# Minibinder mutations against a bacterial DUF4145 domain-containing protein

Target sequence: MPRALVANTRGYIEKVVDQVNGCYEKGWFDGCAVMMRRLLETLIIECFEKHGIANKIKDTRNGDFLYLSELIGHTLKERAWNLGRNSKRALPILKAVGDQSAHSRRYNAHREDIDKLLPDFRTACQELLYIAGLK

Starting binder sequence: GEEERERFMERYFMRREIKAIRGRNPEEMDDETLEDWVGFLAAMAGEDPANAEAARELIEKFRRVLRRRQ

The two are predicted to dock like this:
């Protein structure tokens, strides 16, 4: 994940990208997947907060933010922005992988699992940064 | 404002991830997977003091499984 993509955005976003890359370099691919999920969740929340609609992505029972699969679902249907063609393709793919992971007992992501996701992950992050007013 | 939101996001998401990891059964993981999680959790504990104790508890739980297999 290119660090330049998130340079000068927010300190915690830069930290999360460093953690994604650090896990990848160390071969901790399960940790890499965790940090990739955290980055997407963070960026989606920034989008909704930028547009003053973060209440739409909170669980009404406890006020906690929704998990990634539902966050992606809300992002795709939200009328406050127009997603580009590439993100409209990438986000459903990332949602489907997240849904499958939630039901799987497989605990060992491999390099190839991460490598297959990186293009769509990067595409989604680039547009979410734009929508959040961070790039 | 922004610094307060940064601290909230770091603590909130890390707490959720630790909870999810705690819910997994380390006996079902192979040694490589366990060692990778230990490395990840150790790095995470160094970055986030608020979740450091929970991360260290998980590290010890995973290390106990590794020791038993030796």
């Amino acid at each position: 994940m290119p660090r330049a993509l998130v340079a000068n955005t927010r300190g915690y976003i830069e930290k999360v990208v460093d953690q994604v890359n650090g896990c990848y370099e160390k071969g901790w691919f399960d940790g890499c997947a965790v940090m990739m999920r955290r980055l997407l969740e963070t960026l989606i929340i920034e989008c909704f907060e930028k547009h003053g609609i973060a209440n739409k992505i909170k669980d009404t029972r406890n006020g906690d933010f929704l998990y990634l699969s539902e966050l992606i679902g809300h992002t795709l249907k939200e009328r406050a922005w127009n997603l580009g063609r590439n993100s409209k393709r990438a986000l459903p793919i990332l949602k489907a992988v997240g849904d499958q992971s939630a039901h799987s007992r497989r605990y060992n992501a491999h390099r190839e699992d991460i490598d297959k996701l990186l293009p769509d992950f990067r595409t989604a992050c680039q547009e979410l940064l734009y929508i959040a007013g961070l790039k | 404002g922004e610094e307060e939101r940064e601290r909230f996001m770091e603590r909130y998401f890390m707490r959720r991830e630790i909870k999810a990891i705690r819910g997994r059964n380390p006996e079902e993981m192979d040694d490589e997977t366990l060692e990778d999680w230990v490395g990840f959790l150790a790095a995470m504990a160094g970055e986030d003091p608020a979740n450091a104790e929970a991360a260290r508890e998980l590290i010890e739980k995973f290390r106990r499984v590794l020791r038993r297999r030796q």

All structures and binding effects described here are computed, and none has been measured.

## Hydrophobic contacts of the two helices

The first mutant of the starting design is W37M+A43L, both in helix 2. Binder Trp37 lies against target Asp30 and Val34, and binder Ala43 against target Trp28. The predicted effect is strongly negative, and the starting design remains the running best. The mutant cannot be placed reliably on the target, so its contacts are unknown. Losing the broad indole ring is a plausible cause, but this pair does not separate the two mutations.

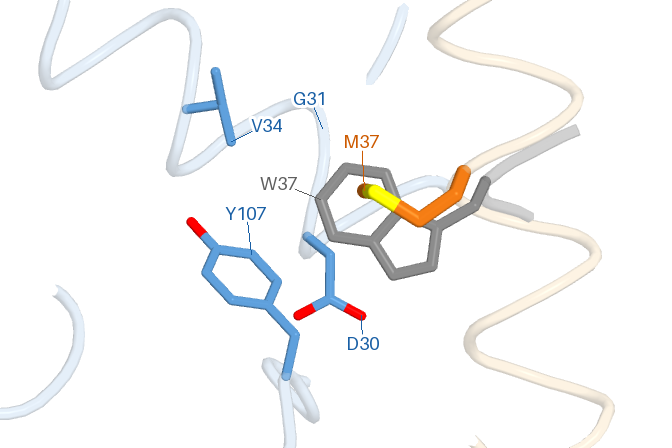
W37M beside target Asp30, Gly31, Val34 and Tyr107, with the old side chain in gray, the new one in orange and target residues in blue. Only one of the repeated predictions is pictured each time, with dashes for its possible hydrogen bonds; some don't hold up in repeat predictions, and the text doesn't count them.

Y12F+A43M changes one residue in each helix. Binder Tyr12 touches target Asp64 and Phe65 and hydrogen-bonds to the Phe65 backbone, while binder Ala43 meets only target Trp28. Predicted affinity rises, and this mutant becomes the running best. Binder Phe12 keeps the Asp64 contact, and binder Arg16 now bonds to the backbone of target Phe65. Binder Met43 reaches target Gln19 and Cys23 as well as Trp28. Its long, flexible side chain probably fills space that alanine leaves empty, though either mutation could account for the gain.

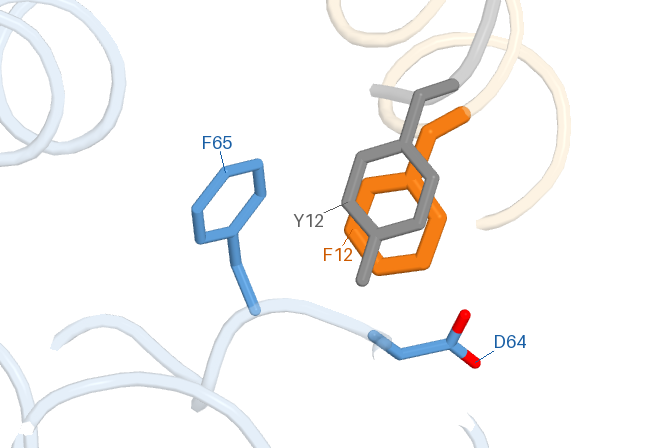
Y12F with target Asp64 and Phe65.

## Charged side chains of helix 1

In E2D+E17K, both mutations fall on acidic residues. Binder Glu2 rests against target Arg10 and forms a salt bridge with it, while binder Glu17 touches target Val34 and pairs with target Arg37. The mutant is predicted to be deleterious and is set aside. Binder Asp2 keeps the salt bridge but loses the packing. Binder Lys17 pairs with target Glu41, yet brings a positive charge close to target Arg37, and that repulsion may outweigh the new pairing. Elsewhere, binder Glu47 trades its contact with target Lys15 for a hydrogen bond to target Gln19.

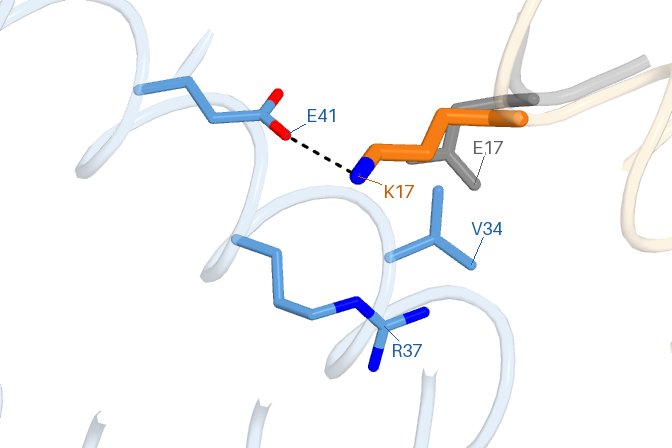
E17K among target Val34, Arg37 and Glu41.

R16M acts alone on binder Arg16, which lies along target Tyr67 and hydrogen-bonds to the backbone of target Phe65. Predicted affinity falls, leaving the running best unchanged. Methionine preserves the Tyr67 contact but cannot donate a side-chain hydrogen bond. A long hydrophobic side chain thus seems to do only part of arginine's job.

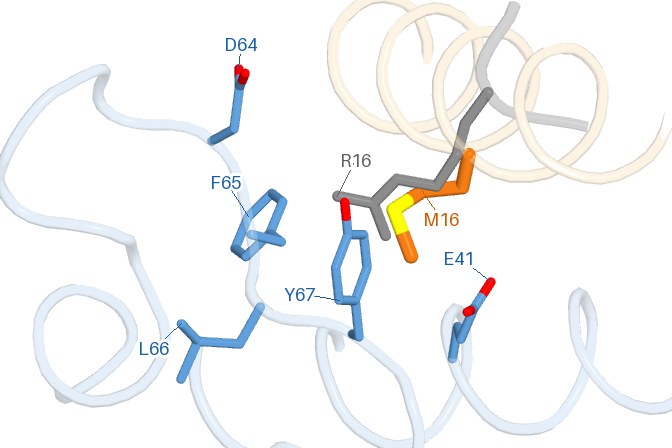
R16M with target Glu41 and the stretch from Asp64 to Tyr67.

R16Q+E17Q puts neutral amides in place of binder Arg16, with its links to target Phe65 and Tyr67, and binder Glu17, with its links to target Val34 and Arg37. Here the predicted effect is strongly negative, and neither mutation is kept. The glutamines still touch target Tyr67 and Val34, but the backbone hydrogen bond and the salt bridge are both gone. The drop is larger than for R16M, which suggests that the acid at binder position 17 contributes too.

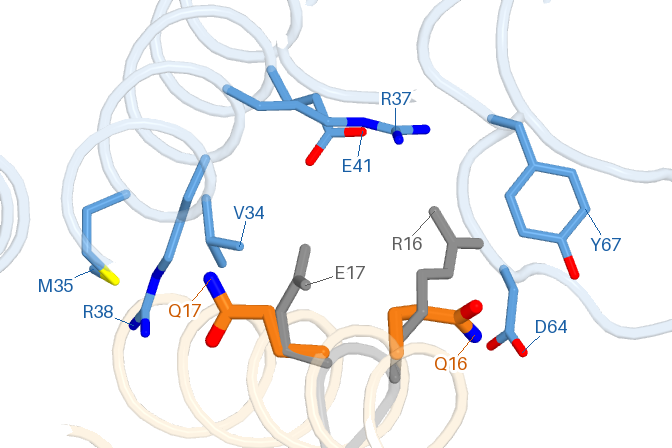
R16Q+E17Q near target Val34, Arg37, Arg38, Glu41, Asp64 and Tyr67.

## The aromatic residues of helix 2

W37V isolates binder Trp37, the ring that covers target Asp30 and Val34. Predicted affinity falls sharply, and the mutation is dropped. As with the mutant carrying Met37, no dependable bound arrangement emerges. Both replacements are hydrophobic, so the size and flat shape of tryptophan are probably what this site needs.

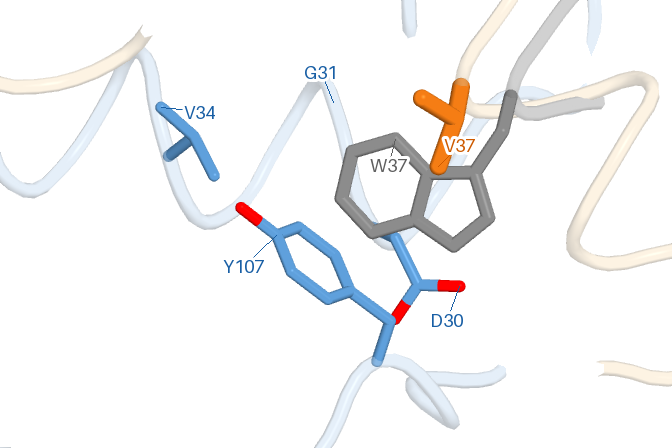
W37V with target Asp30, Gly31, Val34 and Tyr107.

E28V+F40W combines a loop mutation with one in helix 2. Binder Glu28 forms a salt bridge with target Arg106, and binder Phe40 sits against target Cys23, Gly31, Val34 and Met35. The pair is predicted to be highly deleterious, so the running best stands. Binder Val28 makes no lasting contact with the target. Binder Trp40 loses target Cys23, and binder Asp36 ends up near the like charge of target Asp30. The larger ring may fit poorly and shift the helix, although the lost salt bridge could also matter.

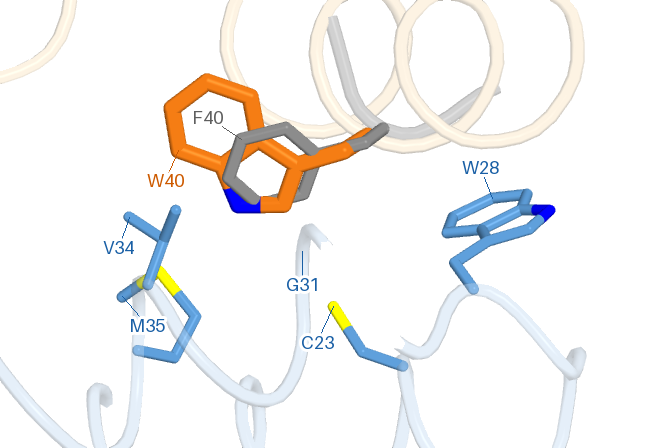
F40W against target Cys23, Trp28, Gly31, Val34 and Met35.

## Around target Arg10 and Tyr12, and the binder loop

E6G removes the side chain of binder Glu6, which leans on target Tyr12. The predicted effect is positive, and E6G joins the running best. Glycine only grazes target Tyr12, while binder Phe13 gains a contact with target Phe65. These contacts do not fully explain the gain, especially as glycine usually destabilizes a helix. Removing bulk may let helix 1 settle more comfortably.

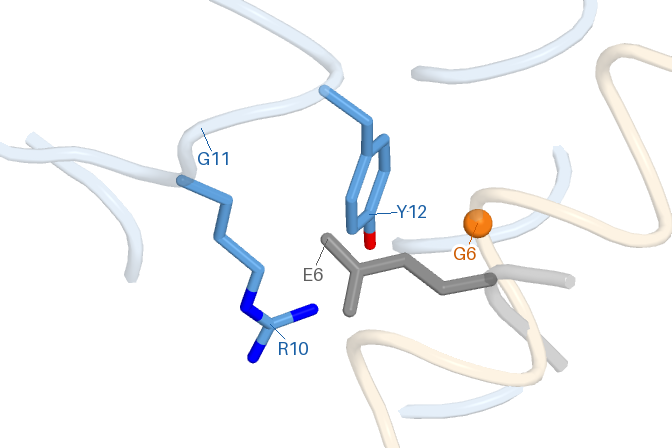
E6G next to target Arg10, Gly11 and Tyr12.

E2R+E17K reverses two charges, those of binder Glu2, paired with target Arg10, and binder Glu17, paired with target Arg37. Predicted affinity falls steeply, and the mutant is discarded. Binder Arg2 still touches target Arg10, but now as a like charge. Binder Lys17 again pairs with target Glu41 while sitting close to target Arg37. The loss exceeds that of E2D+E17K, consistent with a second repulsion, although the two mutants have slightly different parents.

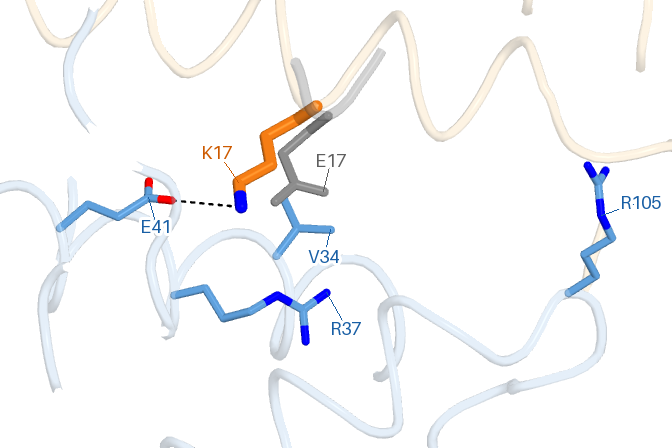
E17K with target Val34, Arg37, Glu41 and Arg105.

E10A+R24L alters two residues with only faint contacts in the running best. Binder Glu10 brushes target Lys15 and Arg38, and binder Arg24, in the loop, brushes target Arg105, Tyr107 and Asn108. The combination is predicted to be neutral and is not carried forward. Binder Ala10 stays marginally in touch with target Arg38, and binder Leu24 settles against target Tyr107. Either both positions matter little here, or their effects cancel.

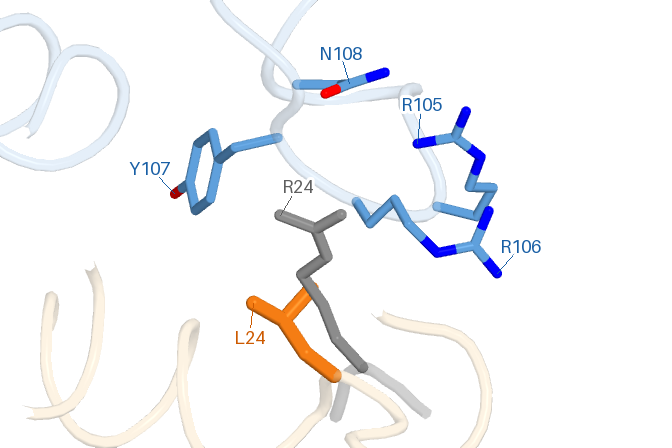
R24L beside target Arg105, Arg106, Tyr107 and Asn108.

G6F+F40W enlarges binder Gly6, which hardly reaches target Tyr12, and binder Phe40, which contacts target Cys23, Gly31, Val34 and Met35. The predicted effect is large and negative, and neither mutation is retained. Binder Phe6 does make contact with target Tyr12. Binder Trp40 once more loses target Cys23, and binder Asp36 again approaches target Asp30. The same pattern in two different pairs points toward Trp40 as a poor fit, though a cost from Phe6 cannot be excluded.

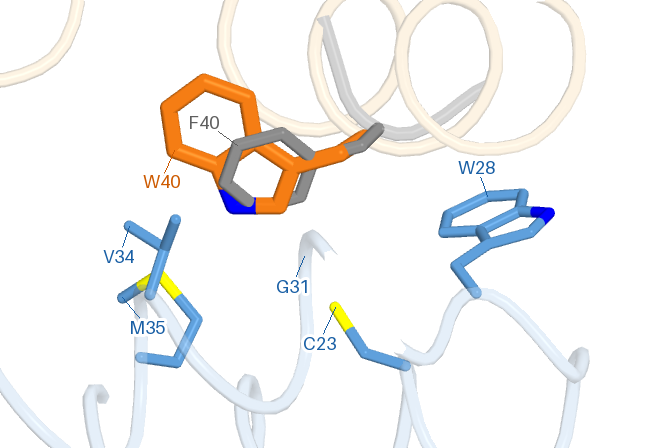
F40W with target Cys23, Trp28, Gly31, Val34 and Met35.

## The target-facing side of helix 1 and the loop

R5K exchanges one basic residue for another. Binder Arg5 forms a salt bridge with target Glu46, touches target Glu49 and lies near the positive charge of target Arg10. Predicted affinity is essentially unchanged, so arginine stays. Lysine pairs with both glutamates but remains close to Arg10. The two side chains probably strike a similar balance of attraction and repulsion.

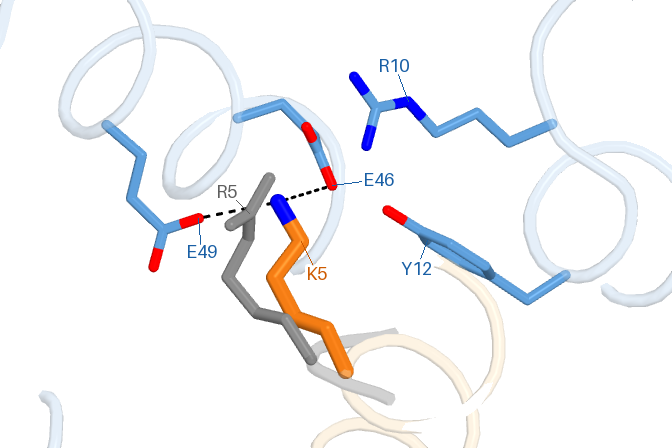
R5K among target Arg10, Tyr12, Glu46 and Glu49.

F13S replaces binder Phe13, whose ring contacts target Arg38, Glu41, Ile45 and Phe65. This mutation is predicted to be deleterious and is not adopted. Serine keeps the Arg38 contact and hydrogen-bonds to Glu41, but no longer reaches Ile45 or Phe65. One new hydrogen bond apparently cannot repay the lost hydrophobic burial, even beside charged target residues.

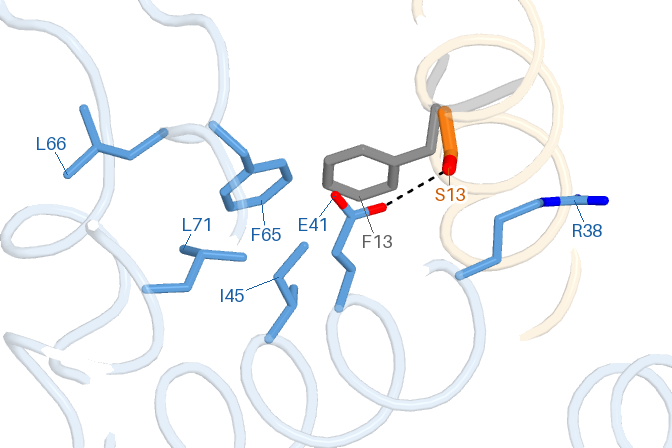
F13S with target Arg38, Glu41, Ile45, Phe65, Leu66 and Leu71.

E2D+R5Y changes the binder's two neighbors of target Arg10. Binder Glu2 pairs with that arginine, whereas binder Arg5 shares its charge and also engages target Glu46 and Glu49. Predicted affinity rises, making this mutant the running best. Binder Asp2 holds the salt bridge, and binder Tyr5 nestles against target Tyr12 and Glu49, hydrogen-bonding to the latter. Further along, binder Met9 gains target Phe65, binder Phe13 trades target Ile45 and Phe65 for Thr42, and binder Glu17 pairs with target Arg38. Tyrosine plausibly helps by adding aromatic contact and removing a repulsion that lysine retains, but neither mutation is tested alone.

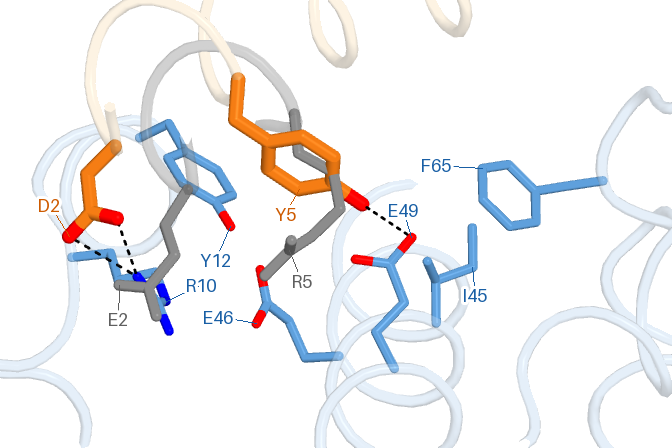
E2D+R5Y with target Arg10, Tyr12, Ile45, Glu46, Glu49 and Phe65.

F12I substitutes a branched aliphatic side chain for binder Phe12, which now touches both target Asp64 and Phe65. The mutation is predicted to be strongly deleterious and is left behind. Isoleucine has no persistent contact with the target, and binder Glu17 loses its salt bridge to target Arg38. This target loop seems to call for the reach and flat face of a ring.

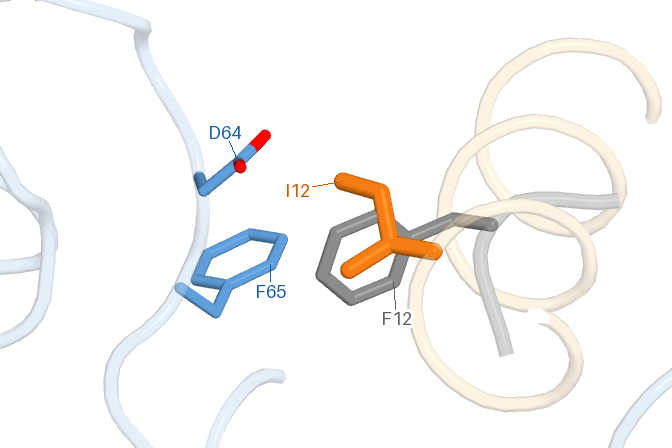
F12I beside target Asp64 and Phe65.

M14V shortens binder Met14, which only skims target Arg38. The predicted effect is negligible, and methionine is retained. Valine skims the same arginine, suggesting that this position lies at the rim of the interface and contributes little.

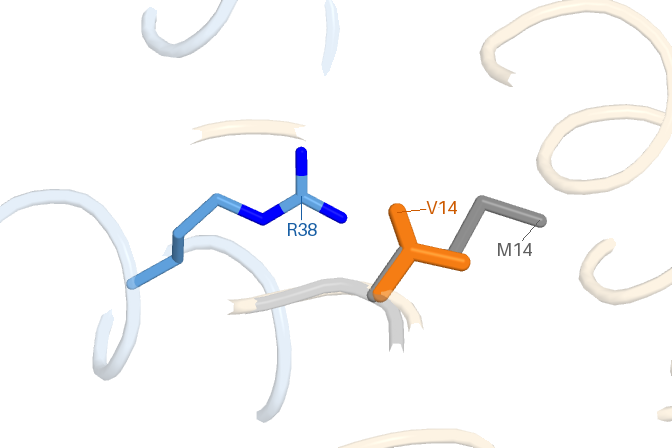
M14V near target Arg38.

F12H+R24L alters binder Phe12, against target Asp64 and Phe65, together with binder Arg24. In the running best, Arg24 lies along target Arg105 and hydrogen-bonds to target Asn108 and the backbones of target Arg105 and Tyr107. Predicted affinity falls markedly, and the running best is unchanged. Binder His12 touches only target Asp64, while binder Leu24 exchanges the hydrogen bonds for contact with target Tyr107. The smaller, more polar histidine may cover the target loop poorly. R24L is part of an earlier neutral pair, but Arg24 has far less contact there, so either mutation could be responsible here.

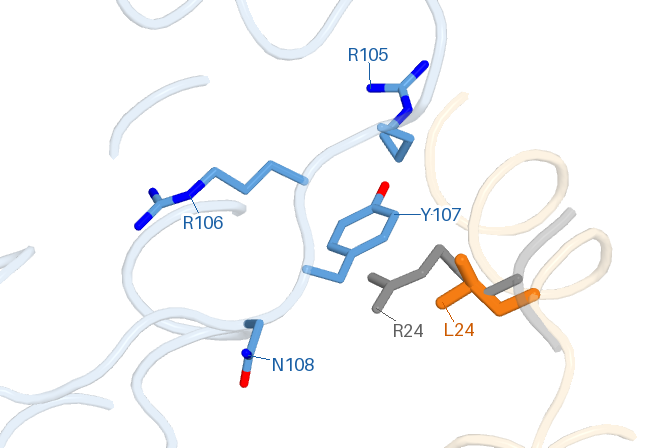
R24L with target Arg105, Arg106, Tyr107 and Asn108.

## What the predictions favor

The best design overall carries E2D+R5Y+E6G+Y12F+A43M. Its predicted affinity is far above that of the starting design, and its interface is modelled with confidence.

Final binder sequence: GDEEYGRFMERFFMRREIKAIRGRNPEEMDDETLEDWVGFLAMMAGEDPANAEAARELIEKFRRVLRRRQ

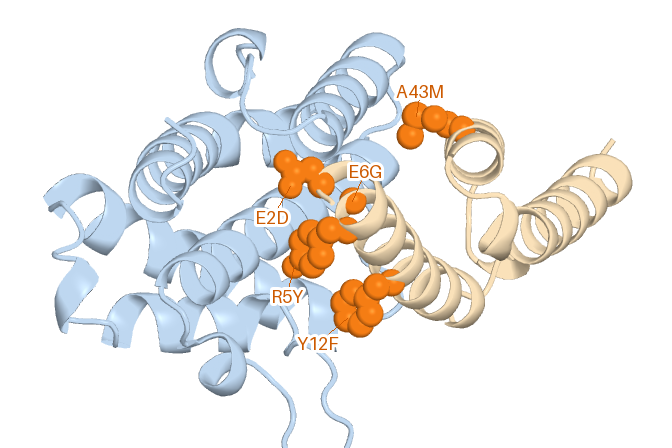
The whole final complex, with the target in pale blue, the binder in pale orange and the side chains that differ from the start as orange spheres.

The predictions favor an interface built on aromatic binder residues: Trp37 over target Asp30 and Val34, Phe12 against target Asp64 and Phe65, and Phe13 beside target Arg38, Glu41 and Thr42. Each loses predicted affinity when given a nonaromatic replacement on its own. Binder Phe40 appears well sized for the patch around target Cys23, Gly31, Val34 and Met35. Binder Met43 near target Trp28 and binder Tyr5 near target Tyr12 and Glu49 are also favored, though each arrives with a second mutation.

Around these, the predictions favor arginine at binder position 16, bonding to the target Phe65 backbone, and acids at binder positions 2 and 17, facing target Arg10 and Arg37 or Arg38. Glycine is preferred to glutamate at binder position 6. The binder's loop residues Arg24 and Glu28 make polar contacts with target residues 105 to 108 that seem worth keeping, though neither is tested alone. Binder position 14, and perhaps 10, offers room for variation.

The predictions argue against shrinking the binder's aromatic anchors, enlarging its Phe40 to tryptophan, removing its hydrogen bond from Arg16, or placing positive charges at its positions 2 and 17.